The starting design is an antibody Fv that sits mainly against a helix of its target, an HMA domain-containing protein from Mycoplasmatota. All three heavy-chain CDR loops take part, while the first light-chain loop reaches a neighbouring target loop. Nothing here is measured: structures and binding effects alike are a model's predictions.

Target: MSTVYLRCKGIYPAGCVTAIEHVLYRQGITHFEYDVANKHAKVVFDENIVTVDQMLKKIREIGYDAEVAGLDEKDEW

Starting design: VH: EVQLVESGGGLVKPGGSLRLSCAASGFTYGFFLESWVRQTPEKRLEWVATINHRGNLIYFPDSVQGRFTISRDNAKNSLYLQMNSLRAEDTAVYYCARDEFVDYRLAMASWGQGTTVTVSS VL: DIVMTQTPLSLSVTPGQPASISCKSSQSLLHNDRFNKLNWYLQKPGQSPQLLIYLASNRASGVPDRFSGSGSGTDFTLKISRVEAEDVGVYYCLQSLGSSRTFGGGTKVEIK

A model of the two together, with the target as the first chain:
């Protein structure tokens, strides 16, 4: 299990966060949690099911633009 | 199809408080935004507040910031608007509305029938 | 804040004739994702608003094809190719570019 932090590029509309959550769950992520104070989304996923590049590609395909805000590549959960 | 029903409107004096409710029923996706939009006596539509399905993304315009609170009770599938320090200019018909996905894009497609709030001496 | 200006304020239309409504924004509604964040609504007498057009040009489910939306950036148009009696009401545009939302002032459509 890996963790990535995402945020919408530019303006952060409520619709962007909600749309991203929807499509990422459909791609098979394990957990989505939005941090209102830091304005980023924590995404927990299995790299054997979906990659960060696939997440970003799909987000762009549905009309939003997101970027990696942080990546924890070696996680001892 | 989602059905939205507002309640809690009434007559209130300036400076008073009122709590509006919006009960949702029918089919829905698990991901949405809900908003309060009011229609003034002059028929202008004004956005008042927005909250997401989780209750953790909340937005207000400056005109009501600090006076109004929006919340959800997901167990009851209900949306609330707590209005404090009410003013004459808050007089309106208050609608709840839900943004639902249309081809992975949100659009404010479902509206309730409205509840009337009158702020008058 | 984004200002939304609708013209005309009202229209009186003979049944079967076309109608056109303009919505102009004080800043571009074209988001970096390449979508214009502009919707159109109709409020029929005694009813709540109903969605007609989303993202400037997409008809909502169940909306007749005589309704069409066009435009980009700051200038948007709703057209009704042949007005019918059931089209009477007030039309509103809505911007939802950022976290805020702003409606236009409305355009009342009546039958002559």
């Amino acid at each position: 299990m890996s963790t990535v932090y995402l945020r919408c590029k530019g303006i952060y509309p409520a619709g962007c966060v909600t749309a991203i959550e929807h499509v990422l769950y459909r791609q098979g992520i394990t957990h989505f949690e939005y941090d209102v104070a830091n304005k980023h989304a924590k995404v927990v996923f299995d790299e054997n099911i979906v990659t960060v590049d696939q997440m970003l590609k799909k987000i762009r395909e549905i009309g939003y633009d997101a970027e990696v805000a942080g990546l924890d590549e070696k996680d001892e959960w | 199809e989602v059905q939205l029903v507002e309640s809690g409107g009434g007559l209130v004096k300036p400076g008073g408080s009122l709590r509006l409710s919006c009960a949702a029923s029918g089919f829905t996706y698990g991901f949405f935004l809900e908003s309060w939009v009011r229609q003034t006596p002059e028929k202008r539509l004004e956005w008042v507040a927005t909250i997401n399905h989780r209750g953790n993304l909340i937005y207000f315009p400056d005109s009501v910031q600090g006076r109004f609170t929006i919340s959800r009770d997901n167990a009851k599938n209900s949306l609330y608007l707590q209005m404090n320090s009410l003013r004459a200019e808050d007089t309106a018909v208050y609608y709840c509305a839900r943004d639902e996905f249309v081809d992975y894009r949100l659009a404010m497609a479902s509206w309730g029938q409205g509840t009337t709030v009158t702020v008058s001496s | 804040d984004i200002v939304m200006t609708q013209t005309p304020l009202s229209l009186s239309v003979t049944p079967g004739q076309p109608a056109s409504i303009s919505c102009k924004s004080s800043q571009s509604l074209l988001h970096n994702d390449r979508f214009n964040k502009l919707n159109w609504y109709l409020q029929k007498p005694g009813q709540s608003p109903q969605l007609l057009i989303y993202l400037a040009s997409n008809r909502a489910s169940g909306v007749p094809d005589r309704f069409s939306g066009s435009g980009s950036g700051t200038d948007f148009t709703l057209k009704i190719s042949r007005v019918e009696a059931e089209d009477v009401g007030v039309y509103y545009c809505l911007q939802s570019l950022g976290s805020s939302r702003t409606f236009g002032g409305g355009t009342k459509v009546e039958i002559k």

Binder residues carry H: (heavy) or L: (light), target residues have no prefix, and numbering is sequential along each chain. H:F31, H:F101 and H:L106 cover the helix from G15 to Y25, while H:H53 and H:R54 engage E21. Each mutant is built from, and compared with, the best design so far, called the parent.

## H:L106V

Can valine stand in for this CDR-H3 leucine?

Result: Predicted binding is reduced, and the parent stays. Leucine rests against G15 and T18, and valine may be too short to reach them. The mutant cannot be placed reliably, so its contacts are unknown.

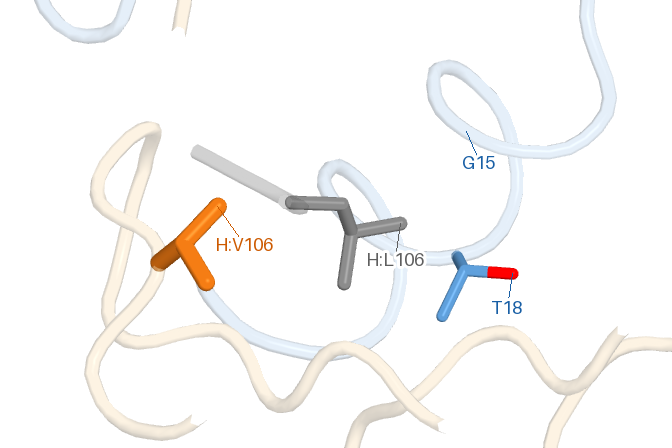
H:L106V laid onto the parent's pose by G15 and T18, with the old side chain gray, the new one orange and target residues blue. Dashes in these pictures mark polar contacts in a single prediction; the text goes by what most predictions agree on, which may be fewer bonds.

## H:F31Y

What does adding a hydroxyl to this CDR-H1 ring do?

Result: It is expected to hurt, so phenylalanine remains. The original ring lies across E21, H22 and Y25. A hydroxyl might crowd that patch, though the mutant's pose is too uncertain to tell.

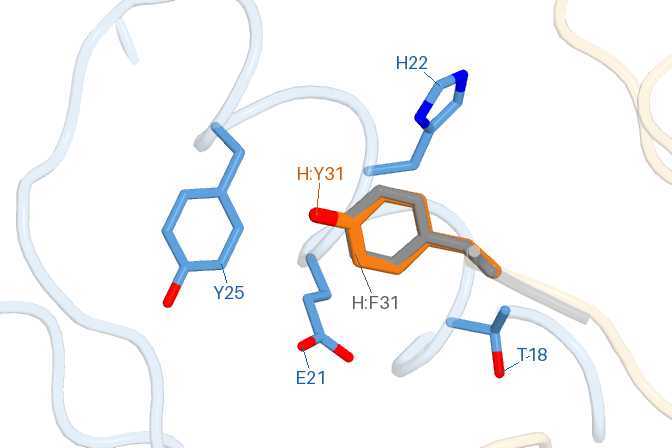
H:F31Y beside target residues T18, E21, H22 and Y25.

## H:N56W

How does tryptophan fare in place of this CDR-H2 asparagine?

Result: Predicted binding is essentially unchanged, and the parent is retained. Asparagine only grazes Y34 and V36. Without a dependable pose, there is no evidence that the larger ring makes more of them.

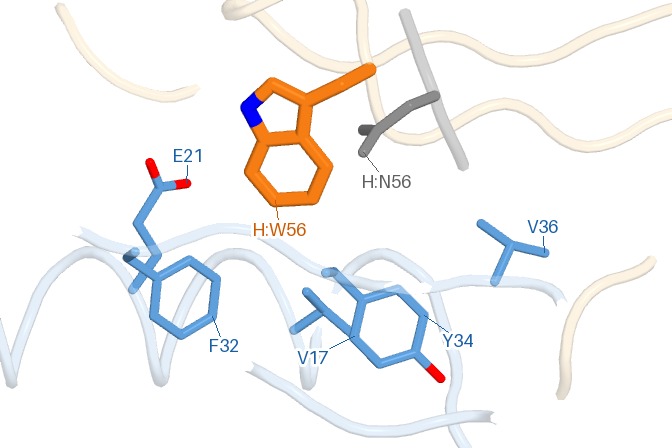
H:N56W near target residues F32, Y34 and V36.

## H:R54M

What if this CDR-H2 side chain stays long but turns neutral?

Result: Computed binding goes down, and arginine stays. Its salt bridge to E21 is one that methionine cannot make, a likely explanation even though the mutant's placement is unresolved.

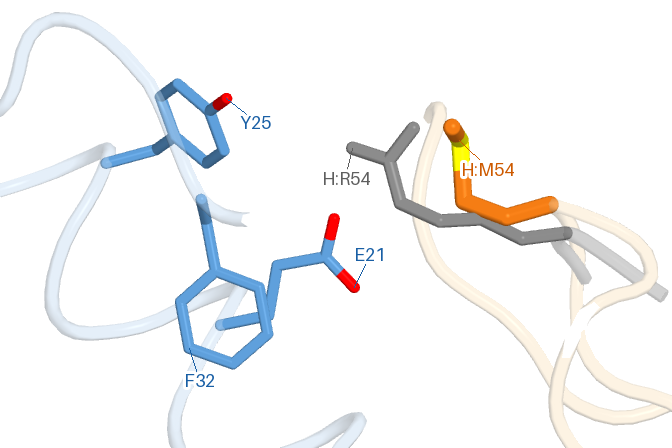
H:R54M with target residues E21, Y25 and F32.

## H:Y104D

What happens when an acid replaces this CDR-H3 tyrosine?

Result: A predicted gain makes this mutant the parent. Tyrosine touches V23, R26 and I62 and hydrogen-bonds to R26. Aspartate instead forms salt bridges with R26 and K58 and a hydrogen bond to H22. This basic patch appears to prefer an opposite charge to a ring.

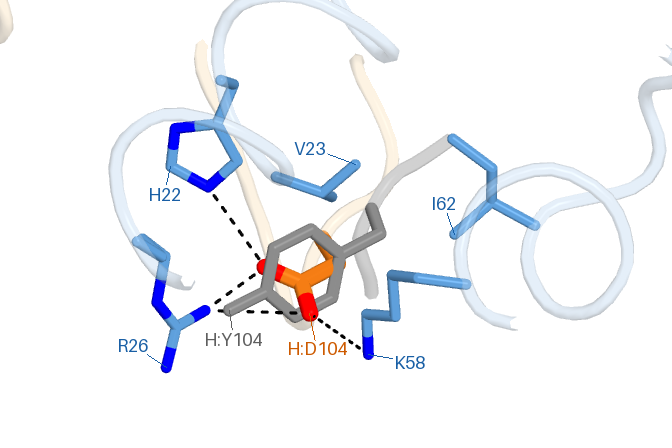
H:Y104D among target residues H22, V23, R26, K58 and I62.

## H:L106A

Is a methyl group enough at H:106?

Result: The predicted loss is large, and leucine is kept. No trustworthy pose emerges, but alanine probably leaves a gap over G15 and T18. Glycine has no side chain, so the binder must supply the bulk, which would also explain valine's result.

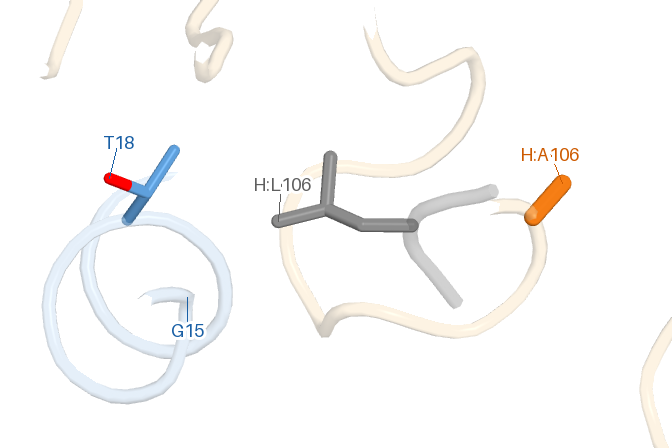
H:L106A laid onto the parent's pose by G15 and T18.

## L:D33G

What comes of removing this CDR-L1 side chain?

Result: Computed binding goes up, and glycine is carried forward. In the parent, aspartate leans on I62, whereas glycine makes no lasting target contact. Taking a charge away from a hydrophobic residue may help, as may a more flexible loop.

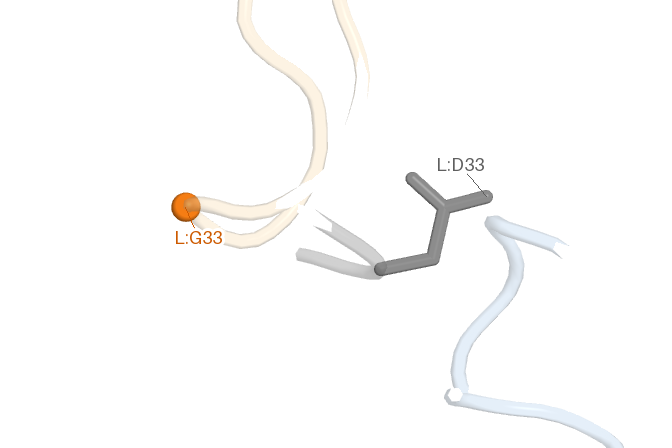
L:D33G with the old binder laid onto the new pose and no target residue close enough to draw.

## H:N52Y and L:H31Y

How does a new tyrosine on each chain affect the design?

Result: Predicted binding is improved, and both join the parent. At H:52, asparagine merely brushes T18, while tyrosine covers V17 and T18 and hydrogen-bonds to E21. At L:31, tyrosine keeps histidine's contacts with P13 and Y64 but trades a hydrogen bond to the G63 backbone for packing there. H:N56 also gains a hydrogen bond to the Y34 backbone. Neither replacement can be credited alone.

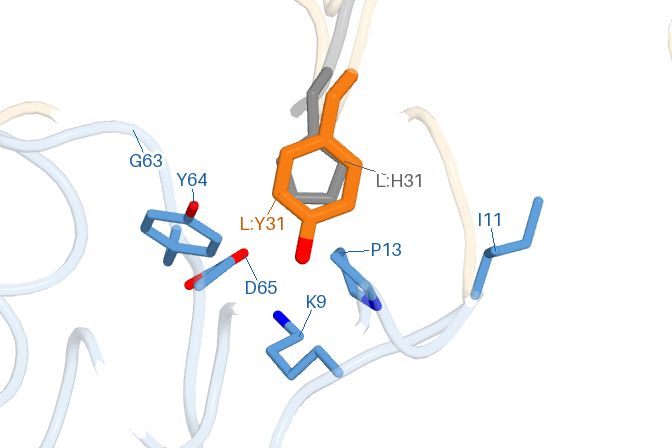
L:H31Y near target residues P13, G63 and Y64.

## L:Y31W

Does a larger ring suit L:31?

Result: Tryptophan brings a predicted loss, so tyrosine stays. The new ring touches G63 and hydrogen-bonds to its backbone but gives up P13 and Y64. The backbone hydrogen bond between L:G98 and A14 also disappears, suggesting that the bulk disturbs the neighbouring fit.

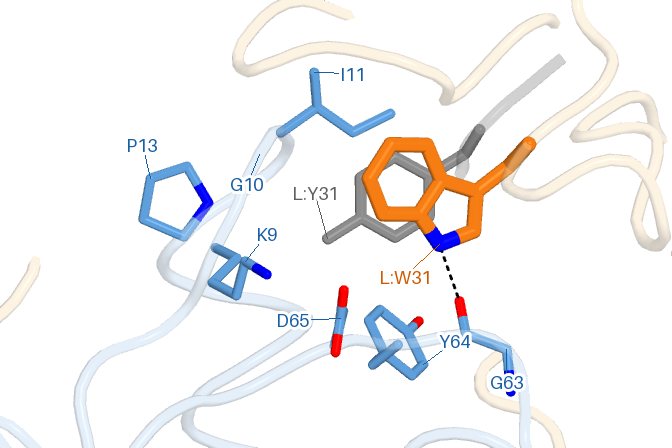
L:Y31W near target residues P13, G63 and Y64.

## H:Y29N

Does this CDR-H1 position need its ring?

Result: Computed binding holds about level, and the parent stands. Tyrosine touches H22, while asparagine has no consistent partner. That contact seems dispensable, perhaps because other binder residues also cover H22.

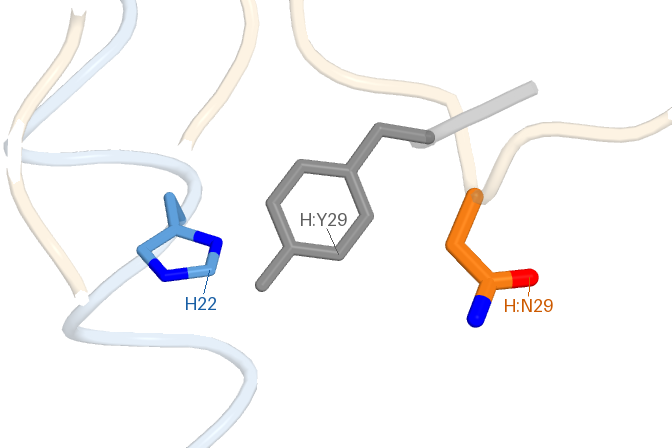
H:Y29N beside target residue H22.

## H:F32S and H:H53R

What do serine in CDR-H1 and arginine in CDR-H2 do together?

Result: The pair is expected to hurt badly and is discarded. H:32 scarcely reaches T18 either way. Arginine at H:53 loses histidine's hydrogen bond to E21 and finds no stable substitute, although H:R54 gains packing against E21. The missing bond, lost support for CDR-H1, or both could be responsible.

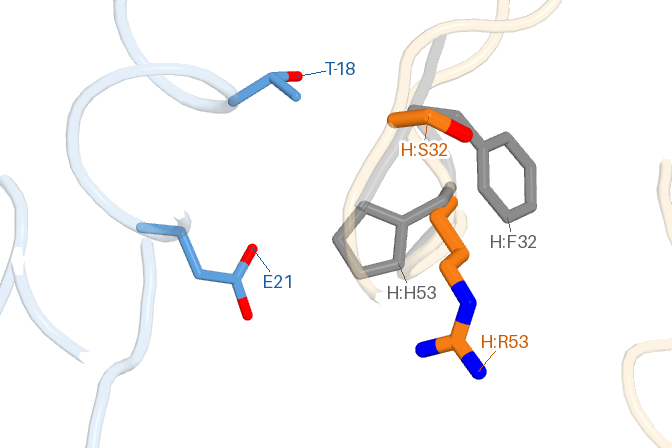
H:H53R and H:F32S with target residues T18 and E21.

## H:F101S and L:N32Y

What if CDR-H3 gives up a ring while CDR-L1 acquires one?

Result: Computed binding goes down sharply, and neither replacement is kept. Phenylalanine spans T18, A19 and H22, whereas serine hardly reaches H22, and H:D104 loses its hydrogen bond to that residue. L:Y32 turns a glancing contact with D65 into packing, and L:F35 picks up E61. Uncovering the helix is a plausible cause, but the effects are not separated.

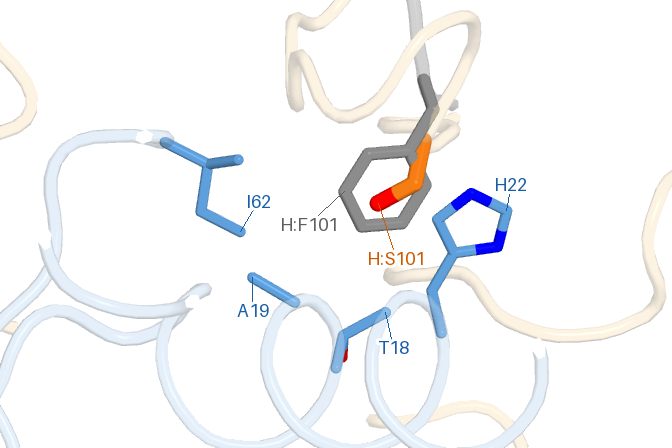
H:F101S with target residues T18, A19, H22 and I62.

## H:Y59W and L:F35D

How does a bigger CDR-H2 ring combine with an acid in CDR-L1?

Result: Together they are expected to help, and both are adopted. Tryptophan sits on A14, as tyrosine does. Aspartate only skims I62 and G63, where phenylalanine packs, and L:Y31 loses contact with G63. These contacts do not explain the gain or show which replacement supplies it.

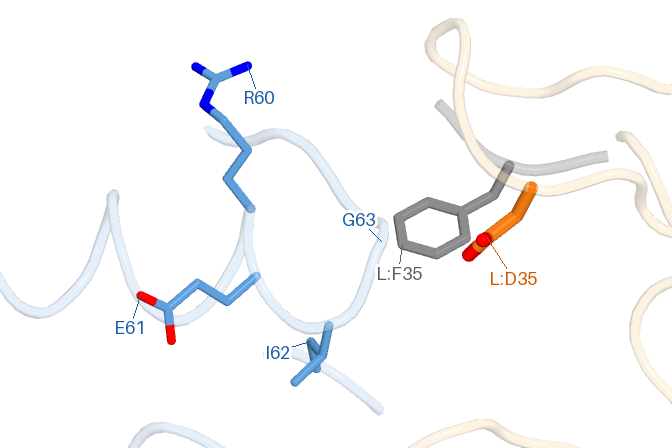
L:F35D near target residues R60, E61, I62 and G63.

## H:F32I

Can another hydrophobic residue serve at H:32?

Result: Predicted binding is reduced, so phenylalanine remains. Both side chains make only marginal contact with T18. Elsewhere, H:H53 gains packing on E21 and H:D104 regains a salt bridge with K58, while L:Y31 loses Y12. These mixed shifts give no clear cause, though the ring may help shape its own loop.

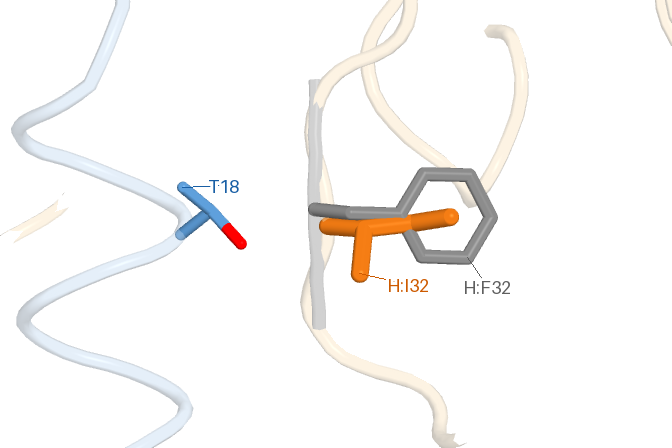
H:F32I beside target residue T18.

## H:R105A

What follows from trimming this CDR-H3 arginine?

Result: There is a predicted gain, and alanine enters the parent. Arginine lies against I62 and hydrogen-bonds to its backbone, while alanine has no persistent contact. L:R34 now packs against I62, so the smaller residue may make room for the light-chain loop.

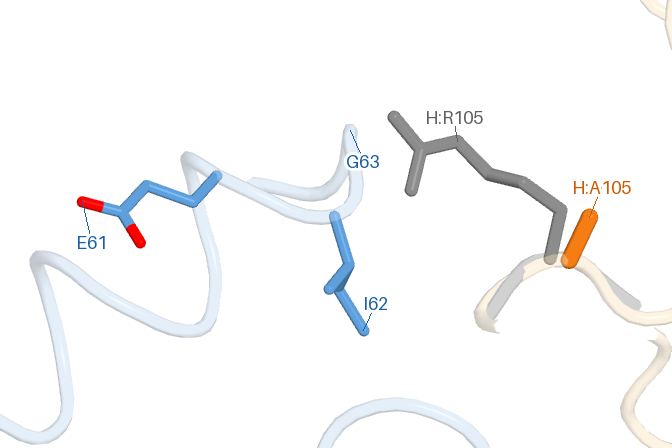
H:R105A near target residues E61, I62 and G63.

## H:D103R

Does reversing this CDR-H3 charge matter?

Result: Predicted binding is about unchanged, and aspartate stays. It has only a faint contact with H22, and arginine settles on no target residue, consistent with a peripheral position.

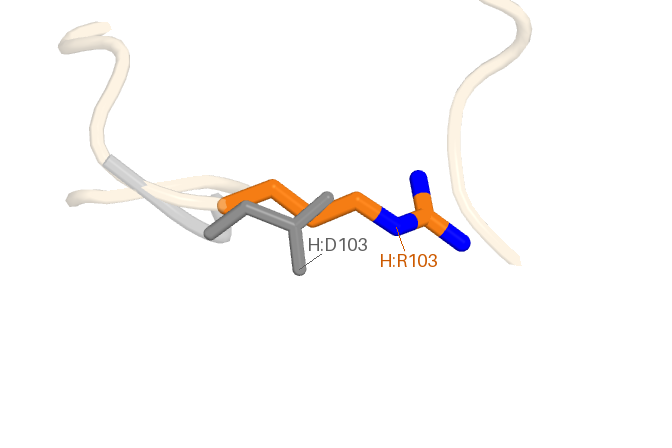
H:D103R, with no target residue close enough to draw.

## The final design

The best design overall carries H:N52Y, H:Y59W, H:Y104D, H:R105A, L:H31Y, L:D33G and L:F35D. Its predicted binding is greatly improved over the start, and its interface is modelled with confidence.

Final design: VH: EVQLVESGGGLVKPGGSLRLSCAASGFTYGFFLESWVRQTPEKRLEWVATIYHRGNLIWFPDSVQGRFTISRDNAKNSLYLQMNSLRAEDTAVYYCARDEFVDDALAMASWGQGTTVTVSS VL: DIVMTQTPLSLSVTPGQPASISCKSSQSLLYNGRDNKLNWYLQKPGQSPQLLIYLASNRASGVPDRFSGSGSGTDFTLKISRVEAEDVGVYYCLQSLGSSRTFGGGTKVEIK

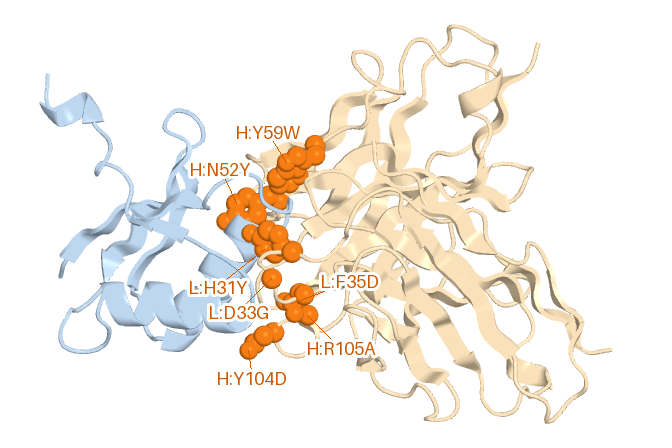
The final complex, with the target pale blue, the binder pale orange and side chains that differ from the start as orange spheres.

## What this target wants

The predictions favor hydrophobic cover along the target helix: leucine at H:106 over G15 and T18, and phenylalanines at H:31 and H:101 around H22. Charged target residues suit complementary partners, with arginine at H:54 for E21 and aspartate at H:104 for R26. H:Y52 and H:H53 add hydrogen bonds to E21, though their roles, like that of H:F101, are tested only in paired replacements.

Along the target's loops, the favored arrangement has tyrosine at L:31 against P13 and Y64, with small residues at L:33 and H:105. The changes to avoid, by these predictions, are shortening H:L106, swapping H:R54 for a neutral residue, adding a hydroxyl to H:F31, enlarging L:Y31 to tryptophan and removing the ring of H:F32, even though it hardly meets the target.